# Side-chain replacements in a minibinder directed at a bacterial anti-sigma factor antagonist

The starting design was a helical minibinder of 86 residues, modelled against a largely helical surface of a bacterial anti-sigma factor antagonist.

Target sequence: MDIQIEYRTPYMVVYLSGEVDLHSSPSAREVILDCMKKKMPLLVDLSGVSYMDSSGVASLVEGYQAARKQSLDFALVAVAQSAMNVLKLARLDKVFPIHASLDDVV

Starting design: PSAFERFEDKAEKLVLESGDLALGYEFYLKILEPAYALKEGKISAEEARKQILKRGEQLQEKHGKGKELLDKIVKLGLEYVKEVEQ

Backbone model:
């Protein structure tokens, strides 16, 4: 799994690529929560995600919860089908704000 | 609502009412997977029950917290399996 961070004021953009699973999700969680500590709205781009499981989903939920507690925007962008399938299974596609592309937001 | 939809609705309510959404959704998804496989006819009720119990044990060992929430979600999953057996 690879993680890239980009600043597109006012947003931080975190790009996740590869497999977001039990092994890699602690790294994703840490990056997301560190972004929330900077008190900036966060976009998580999932276009490069080839696989996501419950650990990966939990990391996204934790970021969402942290953002809500601070009244900061949190959204997913360009969600790859593999990740979307897991989100829909848990009905989280109705909870997360989801945009088709980064250009729709910034 | 279907038996599976009732399982989903009850489990989601437990997660949303918990103080730890991330932990709750992890628990929910891990128990949902074997229940969904049963719904789709991919595994037997006996196999679904076995997987639900094993995953519950693994989650408790991994996290060491949230036992009350986990036990409730596992119970809901097992109740779903029982309904399908009928």
């Amino acid at each position: 799994m690879d993680i890239q961070i980009e600043y597109r004021t006012p947003y931080m953009v975190v790009y996740l690529s590869g497999e977001v699973d039990l092994h890699s999700s602690p790294s994703a969680r840490e990056v997301i929560l560190d972004c929330m500590k900077k008190k900036m709205p966060l976009l998580v781009d999932l276009s490069g995600v080839s696989y996501m499981d419950s650990s990966g989903v939990a990391s996204l939920v934790e970021g969402y919860q942290a953002a809500r507690k601070q009244s900061l925007d949190f959204a997913l962008v360009a969600v790859a089908q593999s990740a979307m399938n897991v989100l829909k299974l848990a009905r989280l596609d109705k909870v997360f704000p989801i945009h088709a592309s980064l250009d729709d937001v910034v | 609502p279907s038996a599976f939809e009732r399982f989903e609705d009850k489990a989601e309510k437990l997660v949303l009412e918990s103080g730890d959404l991330a932990l709750g959704y992890e628990f929910y998804l891990k128990i949902l997977e074997p229940a969904y496989a049963l719904k789709e006819g991919k595994i037997s009720a006996e196999e679904a029950r076995k997987q639900i119990l094993k995953r519950g044990e693994q989650l408790q060992e991994k996290h060491g917290k949230g036992k009350e929430l986990l036990d409730k979600i596992v119970k809901l999953g097992l109740e779903y399996v029982k309904e399908v057996e009928q």

Binder helix 2 supplied most of the interface. Its Leu21, Ala22 and Tyr25 lay along the target helix bearing Ala58, Val61, Glu62 and Gln65, while its Tyr28, Leu32 and Tyr36 covered target Leu89 and Ala90. Binder Leu29 spanned both regions, and Lys30 touched target Ser54. From helix 1, Glu8, Asp9 and Glu12 formed salt bridges with target Arg91, and from helix 3, Lys62 reached target Leu22 and Ser55.

All structures and effects on binding came from computation rather than experiment. Each trial made one or more replacements in the best design so far.

## The Arg91 loop and flanking helices

Trial 1 changed binder glutamate 8, which lay against target Arg91 in a salt bridge, to arginine. In the presence of this replacement, predicted binding appeared greatly enhanced, and it was carried forward. Arg8 still touched Arg91 and formed a hydrogen bond to the backbone of target Leu89, while binder Tyr25, Glu26 and Leu32 gained packing contacts. These gains probably outweighed the cost of bringing like charges together.

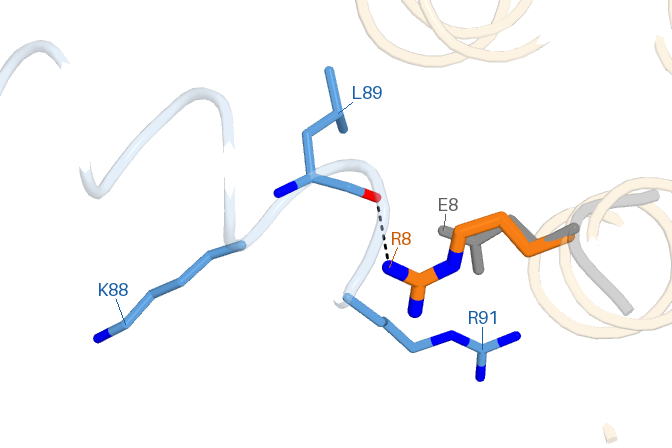
Glutamate 8 (gray) to arginine (orange), with target Lys88, Leu89 and Arg91 in blue. In every panel, a dashed line is a polar contact in that particular model; the description keeps to bonds found in a majority of the models.

Trial 2 changed binder glutamate 26, which rested on target Ser54 and Ala58, to serine. Computed against the best design so far, the outcome was negative for binding, and glutamate was kept. Serine only grazed Ala58, and neighboring helix 2 residues lost contacts, suggesting that it was too short to support this part of the interface.

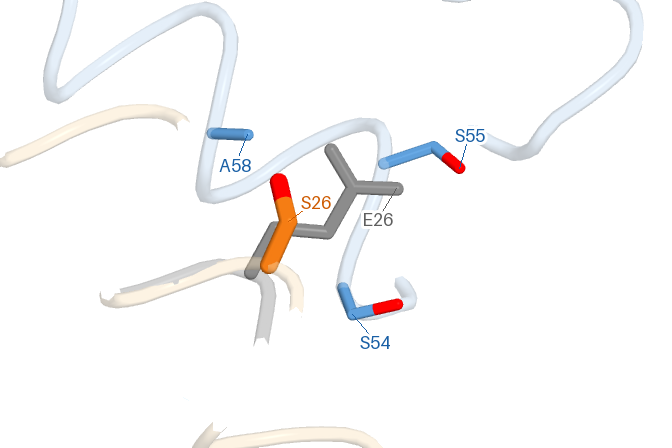
Glutamate 26 to serine, with target Ser54, Ser55 and Ala58.

Trial 3 changed binder tyrosine 36, which covered target Leu89, to leucine. For this replacement, predicted binding was lower, so tyrosine stayed. Leucine scarcely reached Leu89, and binder Arg8 lost its hydrogen bond. The longer aromatic side chain may have helped hold this edge in place.

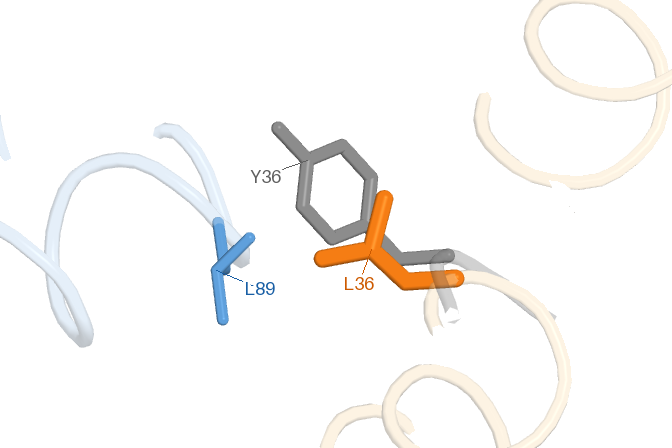
Tyrosine 36 to leucine, with target Leu89.

Trial 4 changed binder glutamate 12 to aspartate, leucine 21 to threonine and glutamate 26 to methionine. On the target, the original residues had respectively paired with Arg91, touched Val61 and Gln65, and rested on Ser54 and Ala58. With these replacements, predicted binding appeared greatly diminished, and none was retained. The complex could not be modelled reliably, so contacts offered no explanation.

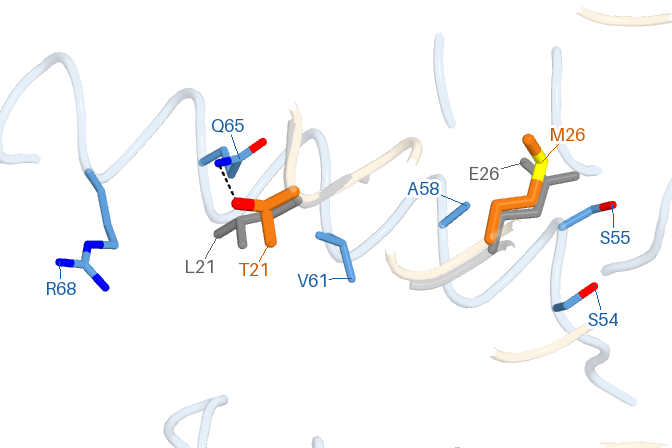
Glutamate 26 to methionine and leucine 21 to threonine, with target Ser54, Ser55, Ala58, Val61, Gln65 and Arg68.

Trial 5 changed binder arginine 8, which touched target Arg91 and hydrogen-bonded to the Leu89 backbone, to methionine. The computed outcome was negative for binding, and arginine remained. Methionine still lay against Arg91, but helix 2 lost some packing, despite a new hydrogen bond from the binder Gly19 backbone to target Gln65. Arginine's advantage therefore seemed to involve its hydrogen bond, which a methionine side chain cannot donate.

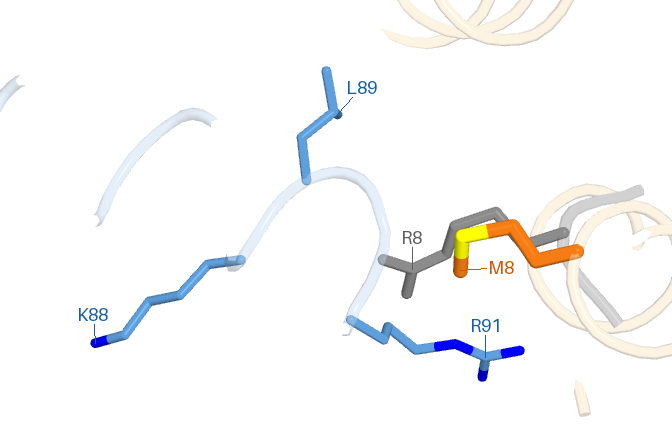
Arginine 8 to methionine, with target Lys88, Leu89 and Arg91.

## The central face of binder helix 2

Trial 6 changed binder glutamate 12 to valine, leucine 29 to phenylalanine and tyrosine 36 to alanine. Glu12 had paired with target Arg91, and Tyr36 had covered target Leu89. Leu29 had contacted target Ser54, Val57, Val86, Leu89 and Ala90. For this combination, predicted binding was far lower, and it was set aside. Val12 touched Ala90 and Arg91 without a salt bridge, Phe29 lost Leu89, and Ala36 made no persistent contact. Any of these changes could have contributed, and new hydrogen bonds from the binder backbone to target Gln65 apparently did not compensate.

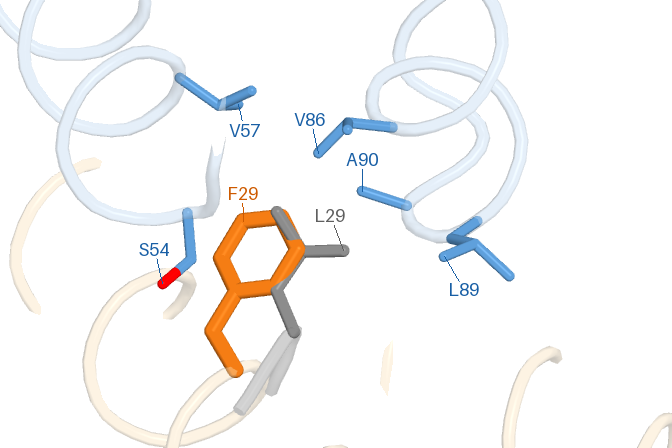
Leucine 29 to phenylalanine, with target Ser54, Val57, Val86, Leu89 and Ala90.

Trial 7 changed only binder leucine 29 to phenylalanine, at the same site between target Val57 and Ala90. In its presence, predicted binding appeared greatly diminished, and the replacement was dropped. No dependable bound arrangement emerged. The rigid ring may have been too bulky to sit between the target helices.

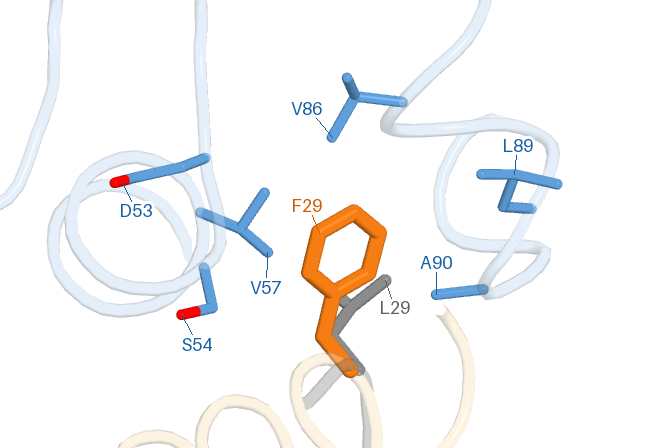
Leucine 29 to phenylalanine, with target Asp53, Ser54, Val57, Val86, Leu89 and Ala90.

Trial 8 changed binder leucine 29, still bridging those target helices, to valine. Computed against the best design so far, the outcome was strongly positive for binding, and valine was adopted. Val29 touched only target Ser54 and Val57. Binder Glu26 gained contact with target Ser55, while binder Lys62 lost its hydrogen bond to that serine. The contacts alone did not explain the gain, but the order of valine, leucine and phenylalanine suggested that less bulk let helix 2 settle more comfortably.

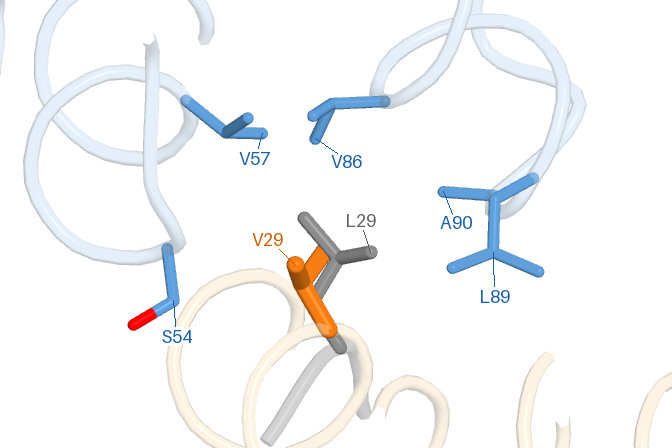
Leucine 29 to valine, with target Ser54, Val57, Val86, Leu89 and Ala90.

## Along helix 2 and across to helix 3

Trial 9 changed binder glutamate 33, which only brushed target Leu89, to alanine. For this replacement, predicted binding was lower, and glutamate was retained. Alanine made the same marginal contact, and binder Glu26 and Lys62 gained hydrogen bonds to target Ser55, so the contacts did not account for the decline.

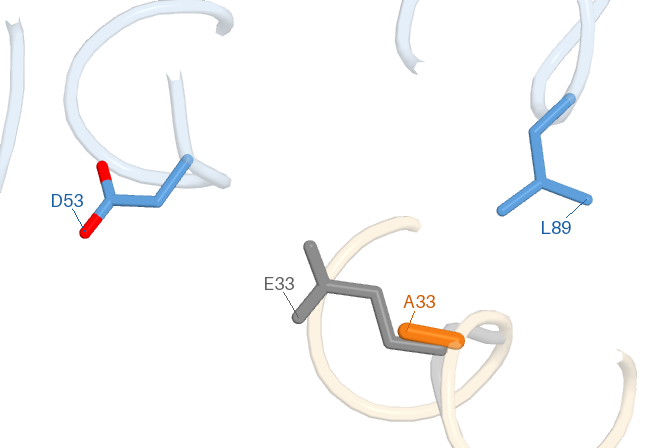
Glutamate 33 to alanine, with target Asp53 and Leu89.

Trial 10 changed binder leucine 21, which sat against target Val61 and Gln65, to methionine. With methionine present, predicted binding appeared diminished, and leucine stayed. Both contacts persisted, leaving the cause unclear, although the more flexible methionine may have been costlier to hold in place.

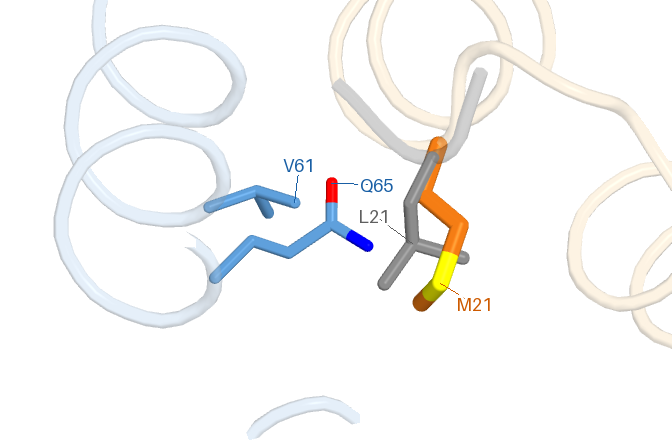
Leucine 21 to methionine, with target Val61 and Gln65.

Trial 11 changed binder arginine 8 to alanine, glutamate 26 to lysine and leucine 32 to valine. On the target, these had respectively engaged Arg91 and the Leu89 backbone; Ser54, Ser55 and Ala58; and Leu89. The computed outcome was negative for binding, and the set was discarded. Lys26 and Val32 kept the same partners, whereas Ala8 lost the hydrogen bond and hardly reached Arg91. That loss was a plausible cause, but it was not isolated.

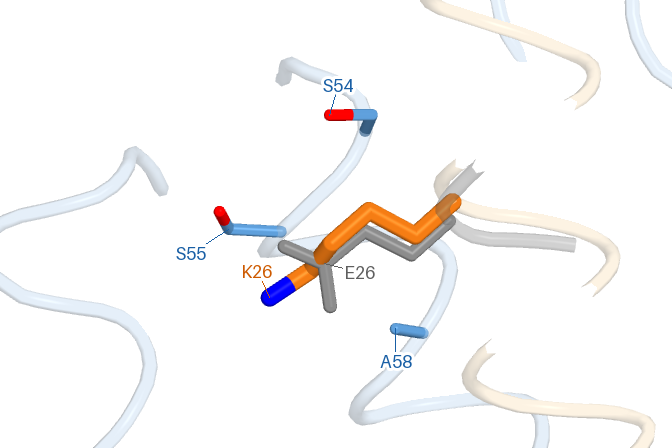
Glutamate 26 to lysine, with target Ser54, Ser55 and Ala58.

Trial 12 changed binder tyrosine 28 to phenylalanine, lysine 30 to aspartate and lysine 62 to arginine. The original residues had touched target Ala90, Ser54 and Leu22, respectively. For this combination, predicted binding was higher, and all three were carried forward. Each position kept its partner and Asp30 added a hydrogen bond to Ser54, while binder Glu26 lost contact with target Ser55. A carboxylate suits a serine hydroxyl, but the gain could not be assigned to any one replacement.

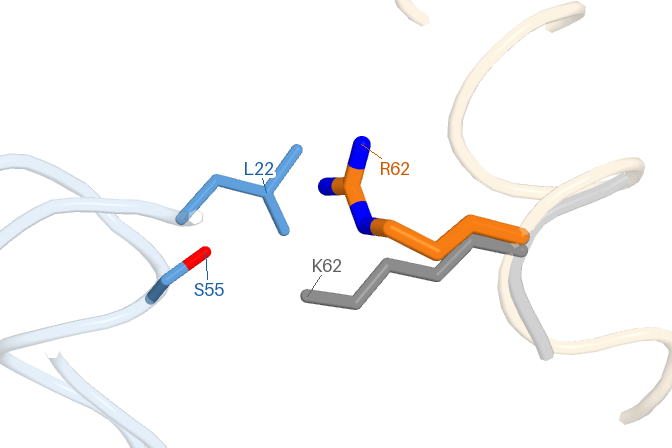
Lysine 62 to arginine, with target Leu22 and Ser55.

Trial 13 changed binder leucine 21 to valine, alanine 22 to methionine and phenylalanine 28 to asparagine. Leu21 had touched target Val61 and Gln65, Ala22 had met target Val61 and Glu62, and Phe28 had covered target Ala90. In the presence of these replacements, predicted binding appeared greatly diminished, and none was kept. The binder could not be placed with confidence, so crowding at position 22 and lost nonpolar packing at 21 or 28 remained conjectures.

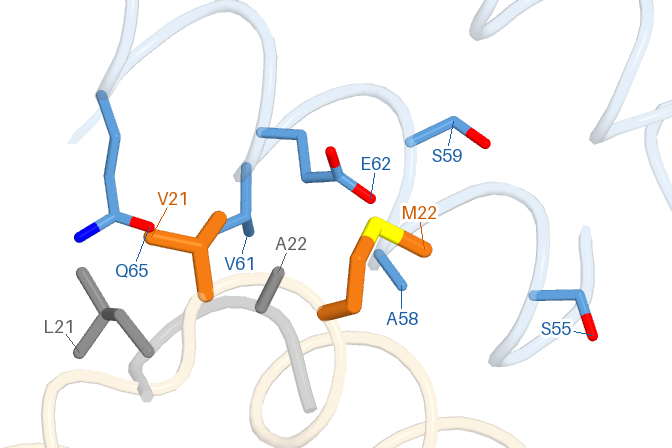
Alanine 22 to methionine and leucine 21 to valine, superimposed on the earlier design's pose, with target Ser55, Ala58, Ser59, Val61, Glu62 and Gln65.

## Contacts at target Ala90 and Ser54

Trial 14 changed binder phenylalanine 28, which lay over target Ala90, to tryptophan. Computed against the best design so far, the outcome was negative for binding, and phenylalanine remained. Tryptophan also touched Ala90 but found no further partner, so its extra bulk may simply have fitted less well.

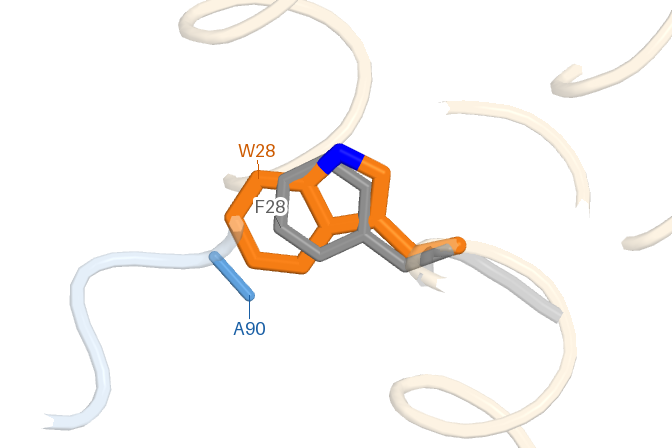
Phenylalanine 28 to tryptophan, with target Ala90.

Trial 15 changed binder aspartate 30, which touched and hydrogen-bonded to target Ser54, to tyrosine. For this replacement, predicted binding was essentially steady, and aspartate was kept. Tyrosine rested on Ser54 without the hydrogen bond, suggesting that the bond contributed little or that ring packing made up for it.

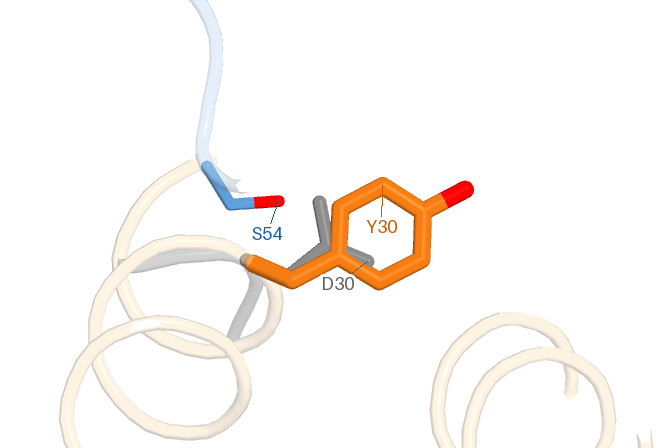
Aspartate 30 to tyrosine, with target Ser54.

Trial 16 changed binder phenylalanine 28, in contact with target Ala90, back to tyrosine. With tyrosine restored, predicted binding appeared largely unaffected, and phenylalanine stayed. The ring still covered Ala90, while binder Glu26 regained target Ser55 and binder Tyr25 lost Ala90. The hydroxyl seemed unimportant, implying that the gain in trial 12 came from position 30, position 62 or both.

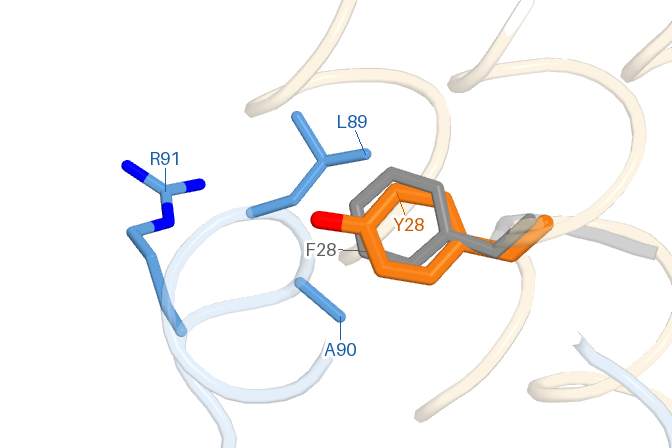
Phenylalanine 28 to tyrosine, with target Leu89, Ala90 and Arg91.

## The interface as a whole

The best design overall came from trial 12 and was predicted to bind far better than the starting design. It carried glutamate 8 to arginine, tyrosine 28 to phenylalanine, leucine 29 to valine, lysine 30 to aspartate and lysine 62 to arginine, and its interface was modelled with confidence.

Final design: PSAFERFRDKAEKLVLESGDLALGYEFFVDILEPAYALKEGKISAEEARKQILKRGEQLQERHGKGKELLDKIVKLGLEYVKEVEQ

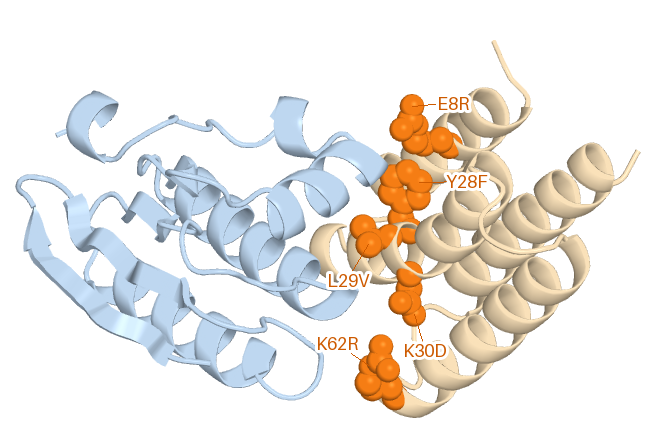
The final complex, with the target pale blue, the binder pale orange and side chains differing from the start as orange spheres.

The predictions favored a binder helix laid across the target's nonpolar Val57, Val61, Leu89 and Ala90. The clearest preferences on the binder were a compact valine at 29 and an arginine at 8 that could hydrogen-bond to the target backbone. They also favored leucine at 21, glutamate at 26 and 33, phenylalanine or tyrosine at 28, and tyrosine at 36, while position 30 accepted aspartate or tyrosine. Binder Ala22, Tyr25, Leu32 and Arg62 supplied further packing, and Asp9 and Glu12 paired with target Arg91, although none was tested alone.

The predictions argued against phenylalanine at binder position 29, tryptophan at 28, shorter side chains at 26, 33 or 36, and loss of the hydrogen-bond donor at 8.